The target was a DUF7352 domain-containing protein from Gammaproteobacteria, possibly a single domain of it: MKTIHKFRIEADRKPTTLRLKEGFRVVRCEYLIAEKGVYLWVEQSLKVVIPTVERQFMMAYSGDPVPDDFHYLDTALDPFGPEAYHVFEVPAQGSTAQVPVNAGIDLALPAKSRFVPLGTN

The starting design was a 90-residue minibinder: SLLRELRRMSDDEIEDLVDRHVDAALRANARGENDAFTNEELERFRQSVRSVFGGGPGYGMENASPRRRREFKRRMRERIAAFIEVLEAQ

The site on the target included strand residues R28, E30, Y31, L32, D74, T75 and L77, helical I33 and A34, nearby K36, and a loop carrying P79 and F80. The binder approached it with helices 3 and 4 and loop residues F37 and Y59. Each round modified the best design so far, called the parent. All structures and binding effects were computed, and none was measured.

## Round 1: S48W and R68L

Replacing S48 in helix 3 and R68 in helix 4 together was computed to be unfavorable. S48 had packed against target P79 and hydrogen-bonded to its backbone, while R68 had no consistent contact. The variant could not be placed reliably. Tryptophan may have been too large for the serine's spot, but the replacements were not tested separately.

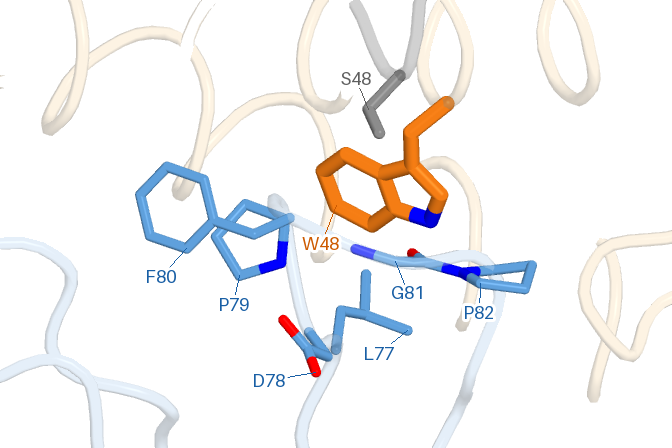
S48W beside target P79 and F80, with the old side chain gray, the new one orange and target residues blue. Only one of the repeated predictions is pictured each time, with dashes for its possible hydrogen bonds; the text counts only contacts that most of the models share.

## Round 2: F45I

Predicted affinity fell with F45I. In helix 3, the phenylalanine had rested against target I33, P79 and F80, and without it the binding orientation became uncertain. Isoleucine is also hydrophobic, but it is shorter and branches near the backbone, so it may not have reached across this patch.

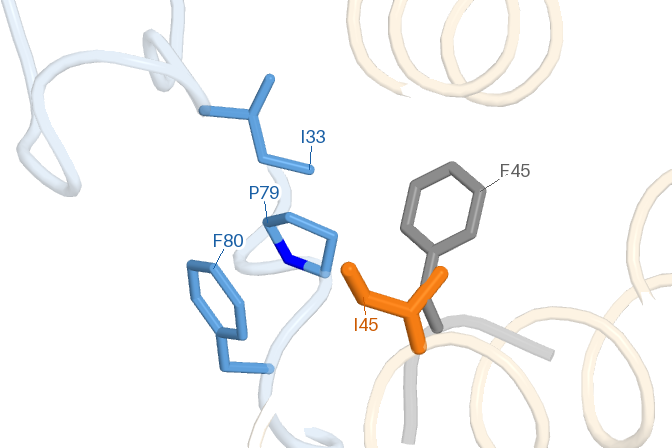
F45I with target I33, P79 and F80.

## Round 3: E41F

E41F made the binder much less likely to bind, by the model. This helix 3 glutamate had formed a salt bridge with target K36 while lying against target F80. No dependable complex emerged for the variant. Phenylalanine cannot supply the negative charge, which suggested that pairing with the lysine mattered.

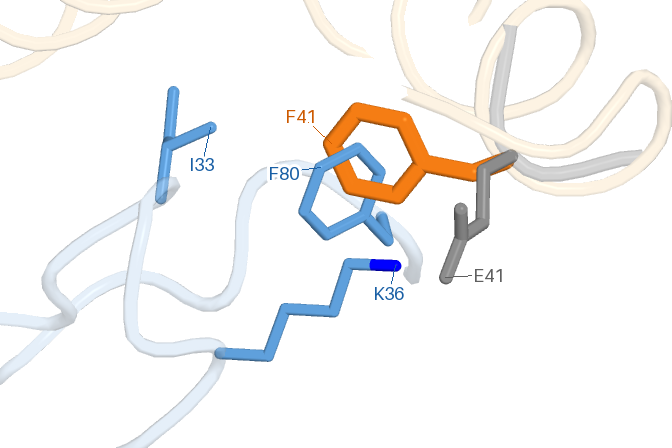
E41F overlaid on the parent's pose, near target I33, K36 and F80.

## Round 4: A82Q

Predicted affinity rose with A82Q, which was carried forward. The helix 4 alanine had made no lasting contact, whereas glutamine packed on target I33 and hydrogen-bonded to its backbone. Binder R79 also moved its backbone hydrogen bond from target L77 to Y31. Glutamine probably helped by combining enough length to cross the gap with an amide that could bond on arrival.

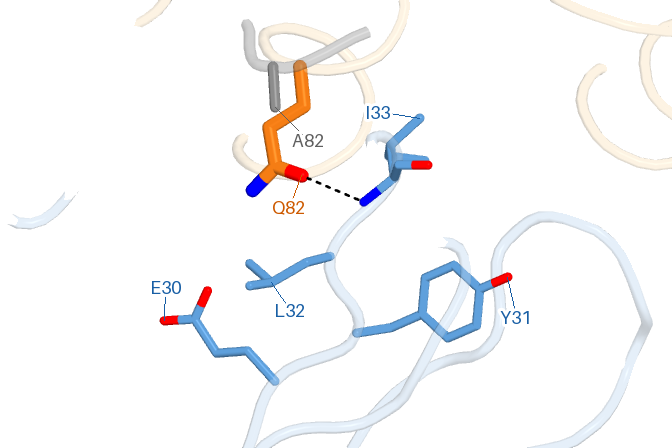
A82Q next to target Y31, L32 and I33.

## Round 5: E78Y and Q82M

These two helix 4 replacements were expected to reduce affinity sharply. Binder E78 had formed a salt bridge with target R28, although it also sat near the like-charged target E30. Binder Q82 had supplied the hydrogen bond to target I33. Tyrosine lacks the charge and methionine the amide, and the model found no convincing arrangement. Either loss could have been responsible.

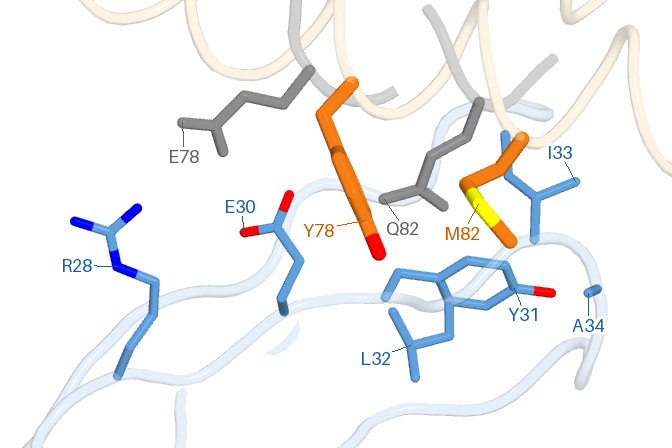
E78Y and Q82M facing target R28, E30 and I33.

## Round 6: E41V and R75I

The pairing of E41V with R75I was computed to be strongly unfavorable. Besides removing binder E41's salt bridge to target K36, it took away a helix 4 arginine that had paired with target D74, bonded to the backbone of T75 and packed on L77. The variant's position was unresolved. The result agreed with round 3 but could not separate the two replacements.

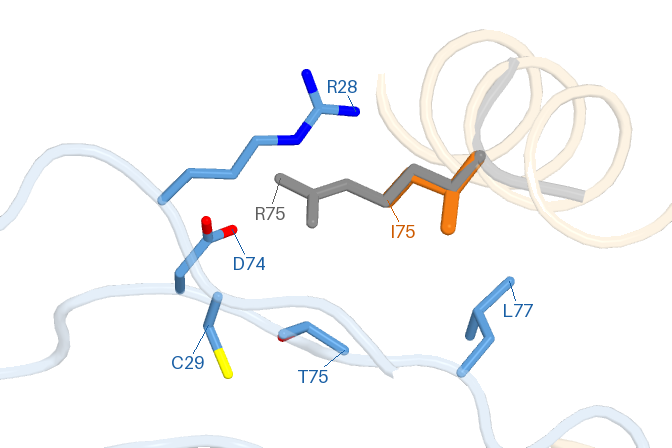
R75I superimposed on the parent's pose, with target D74, T75 and L77.

## Round 7: E78Y

With E78Y alone, predicted affinity fell steeply, and again no trustworthy pose appeared. The binder's salt bridge to target R28 was apparently worth more than any relief from repulsion by target E30, though tyrosine's bulk may also have interfered. This replacement could account for round 5 by itself, leaving the effect of Q82M unknown.

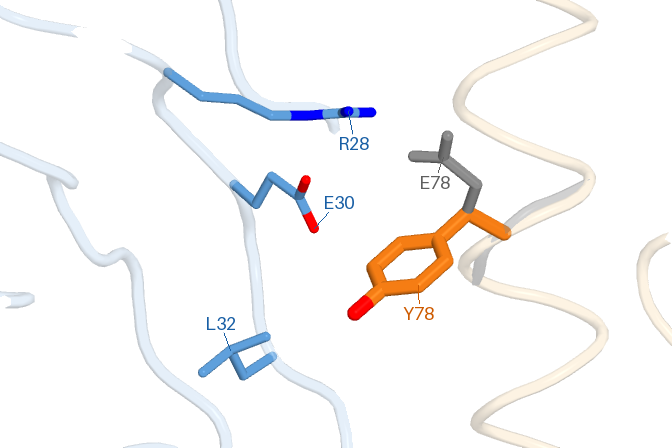
E78Y laid onto the parent's pose, near target R28, E30 and L32.

## Round 8: Q82F

Q82F was expected to reduce affinity greatly. Glutamine had both touched target I33 and bonded to its backbone, and the phenylalanine variant had no well-defined placement. A rigid ring cannot make that hydrogen bond. Since alanine had been tolerated here, crowding probably contributed as well.

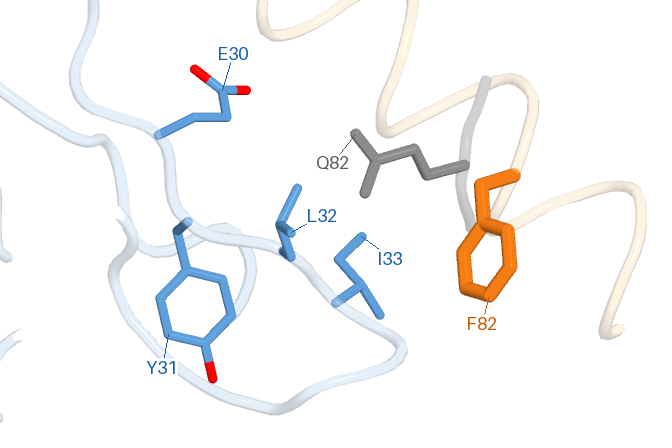
Q82F alongside target Y31, L32 and I33.

## Round 9: R68T

The binder became more likely to bind, by the model, with R68T, and this variant became the parent. The helix 4 arginine had only grazed target H86, and threonine made no persistent contact. The contacts did not explain the gain.

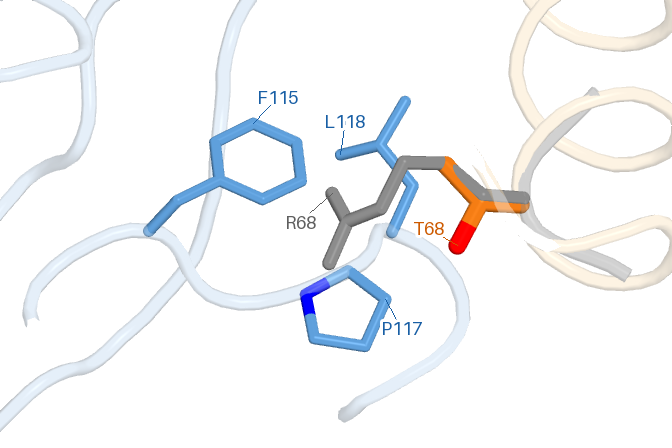
R68T with the earlier binder laid onto the new pose, near target F115, P117 and L118.

## Round 10: R44I, Y59Q and Q82Y

Predicted affinity fell a long way with these three replacements. R44, in helix 3, had packed on target F80 and bonded to its backbone. The binder's loop residue Y59 had covered target L77, P82, E83 and A84 and bonded to the backbone of D78. Binder Q82 again gave way to an aromatic ring. The complex could not be modelled with confidence, and no single replacement could be blamed, although Q82Y resembled the change in round 8.

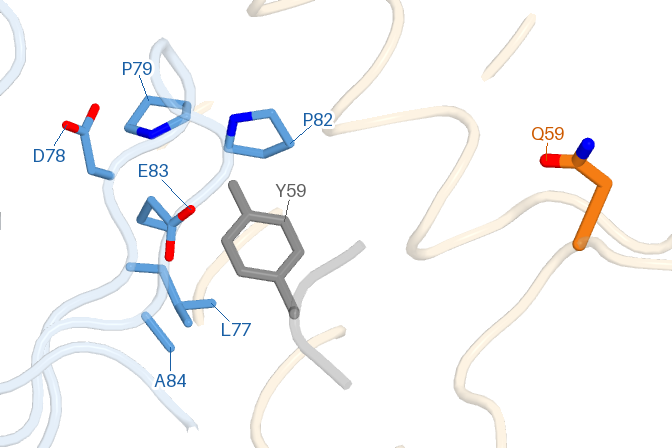
Y59Q overlaid on the parent's pose, among target L77, D78, P82, E83 and A84.

## Round 11: F72Y

F72Y was computed to be favorable and was kept. The helix 4 phenylalanine had touched only target L77, while tyrosine also reached target T75 and A84. Adding a hydroxyl preserved the ring and lengthened the side chain, which may have improved its fit against the strands. No new hydrogen bond was seen.

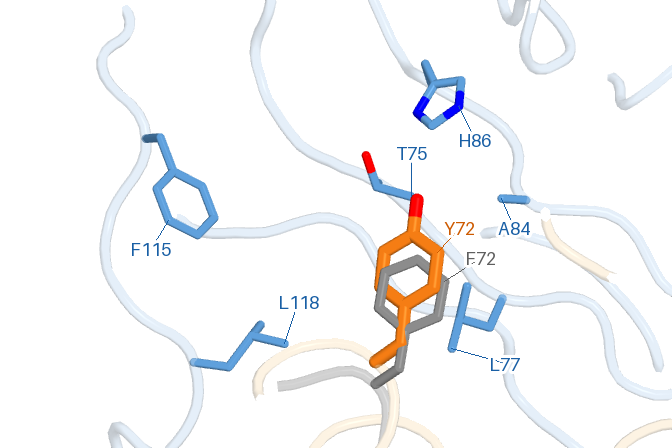
F72Y against target T75, L77 and A84.

## Round 12: R44K and Y59N

Together, R44K and Y59N left the binder far less likely to bind, by the model. Binder R44 had been bonding to the backbone of target F80 and G81, and binder Y59 had kept its broad contact around target L77 and P82. The variant lacked a reliable binding orientation. Lysine keeps arginine's charge, whereas asparagine loses tyrosine's ring and reach, making Y59N the likelier, though unproven, cause.

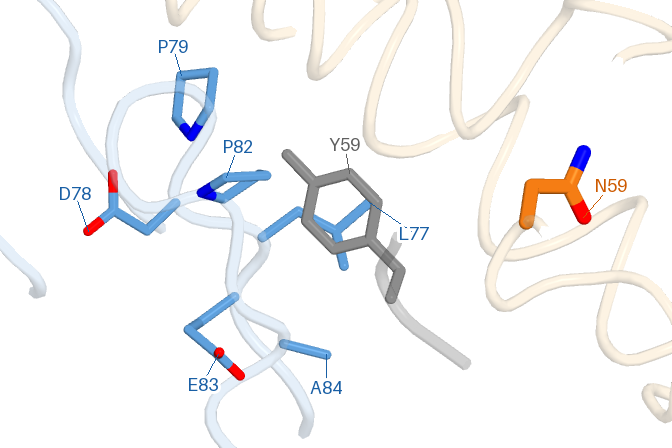
Y59N superimposed on the parent's pose, with target L77, D78, P82 and A84.

## Round 13: F37W

F37W was computed to be highly unfavorable. Yet tryptophan in this binder loop touched target I33, K36 and F80 just as phenylalanine had, and binder Y59 gained packing on target D78. The larger ring may have fitted awkwardly, but the contacts offered no explanation.

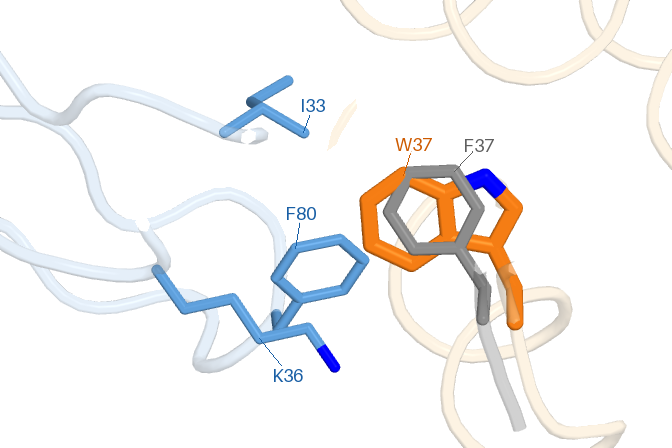
F37W beside target I33, K36 and F80.

## Round 14: R44K, R79L and E85Q

This combination was expected to enhance affinity, and all three replacements were carried forward. In helix 4, R79 had formed a salt bridge with target E30 and bonded to the backbone of target Y31. Leucine instead nestled among target Y31, I33, L77 and P79, a largely hydrophobic surface. Binder K44 still packed on target F80 but lost arginine's hydrogen bonds, and position 85 stayed out of contact.

Elsewhere, binder Q82 and R75 gained bonds to the backbone of target Y31 and C29, respectively, while binder R74 came near the like-charged target R28. Leucine's packing was a plausible source of the gain, but it was not isolated. The tolerance of R44K here added to the suspicion of Y59N in round 12.

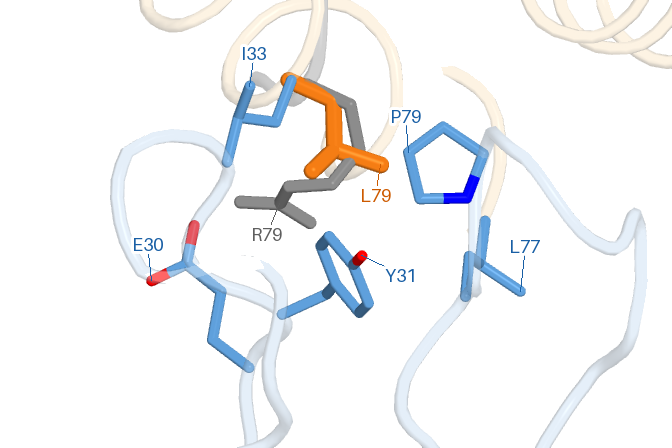
R79L among target E30, Y31, I33, L77 and P79.

## Round 15: S51A and R75I

Predicted affinity rose with S51A and R75I, giving a new parent. Position 51, in helix 3, had no regular contact before or after. Binder R75 had paired with target D74 and bonded to the backbone of C29 and T75, but lay close to the positive target R28. Isoleucine simply packed on target L77, and binder E71 now sat near the like-charged target D74.

Less repulsion from R28 and added hydrophobic contact may have outweighed the lost bonds, although alanine could also have stabilized its helix. The result pointed toward E41V as the problem in round 6, with the caveat that the parent had since changed.

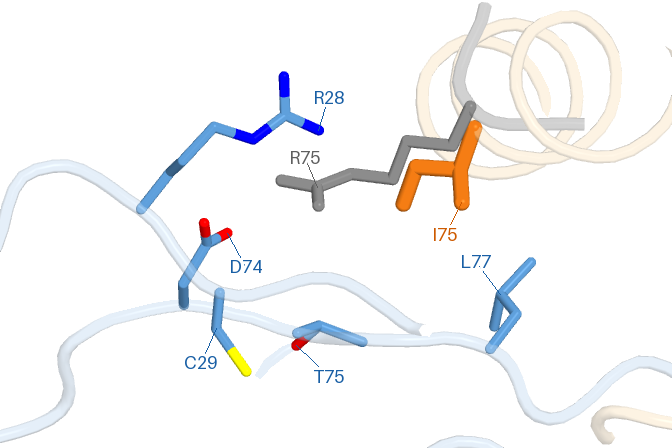
R75I near target R28, C29, D74, T75 and L77.

## Round 16: L79N

L79N left predicted affinity essentially unchanged, so leucine was retained. Asparagine gave up the packing on target Y31, I33, L77 and P79 but hydrogen-bonded to the backbone of target L77, and binder Q82 gained a bond to target E30. The polar gains may have offset the lost packing, so this position did not appear to require a hydrophobic residue.

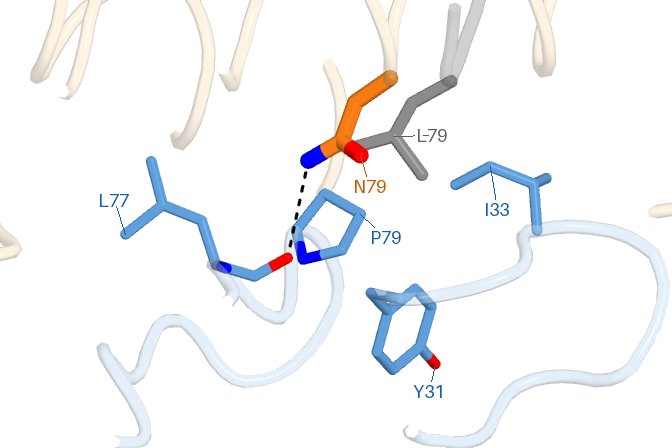
L79N with target Y31, I33, L77 and P79.

## Round 17: Y72L and I75W

Combining Y72L with I75W was expected to reduce affinity substantially. Both helix 4 residues had packed on target L77. Tryptophan still did, but leucine met target F115 instead, and the binder shifted. Binder Y59 lost target A84, while binder E41 gained packing on target K36. The like-charge approaches of binder E71 and R74 disappeared without rescuing the design. Redistributing bulk around L77 probably disturbed the fit, though neither replacement was tested alone.

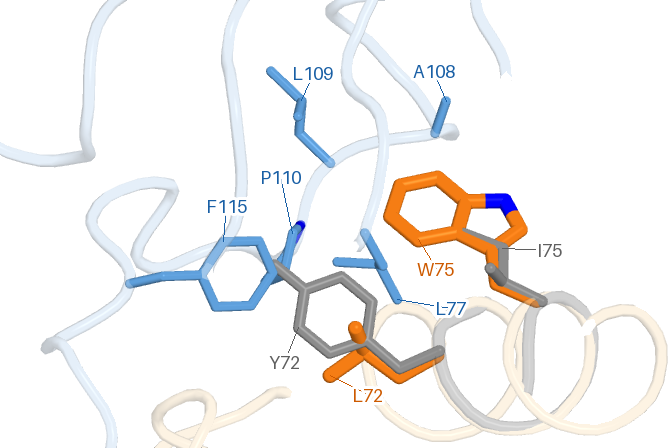
Y72L and I75W with the earlier binder laid onto the new pose, near target L77, P110 and F115.

## Round 18: F45M

F45M was computed to be about neutral, and the parent stayed. Methionine packed on target P79 and F80, as phenylalanine had. Set beside round 2, although on a different parent, this suggested that the position needed hydrophobic reach more than an aromatic ring.

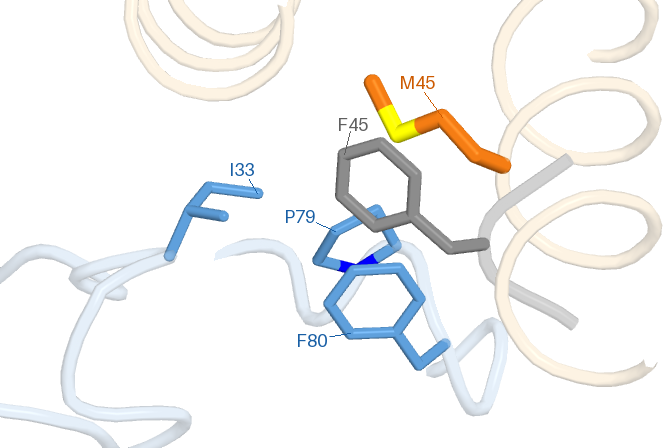
F45M next to target I33, P79 and F80.

## The final design

The best design came from round 15 and carried R44K, S51A, R68T, F72Y, R75I, R79L, A82Q and E85Q. It was far more likely to bind than the starting design, by the model, and its interface was predicted with confidence.

Its sequence was: SLLRELRRMSDDEIEDLVDRHVDAALRANARGENDAFTNEELEKFRQSVRAVFGGGPGYGMENASPRTRREYKRIMRELIAQFIQVLEAQ

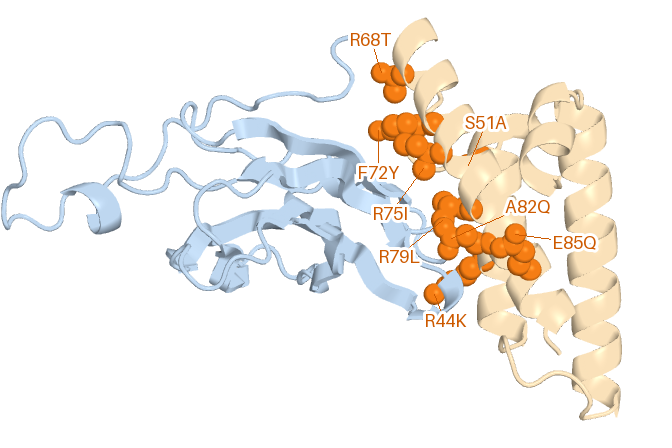
The final complex, with the target pale blue, the binder pale orange and side chains that differ from the start shown as orange spheres.

## What the predictions favored

The predictions favored a binder that covered target I33, L77, P79 and F80 with closely fitted side chains. On the binder, that meant phenylalanine at 37, phenylalanine or methionine at 45, and tyrosine at 72, with isoleucine at 75 also lying against target L77. Position 79 accepted either leucine for packing or asparagine for hydrogen bonding.

Around this patch, they favored acidic residues at binder 41 and 78, opposite target K36 and R28, and glutamine at 82 to bond with the target's backbone at Y31 and I33. Binder S48 and Y59 also bonded to the target's backbone and appeared worth keeping, although they were changed only in combinations. Binder positions 44 and 75 could do without arginine's polar contacts.

The clearest things to avoid were aromatic residues in place of binder E41, E78 or Q82, a larger ring at 37, and a short, branched side chain at 45.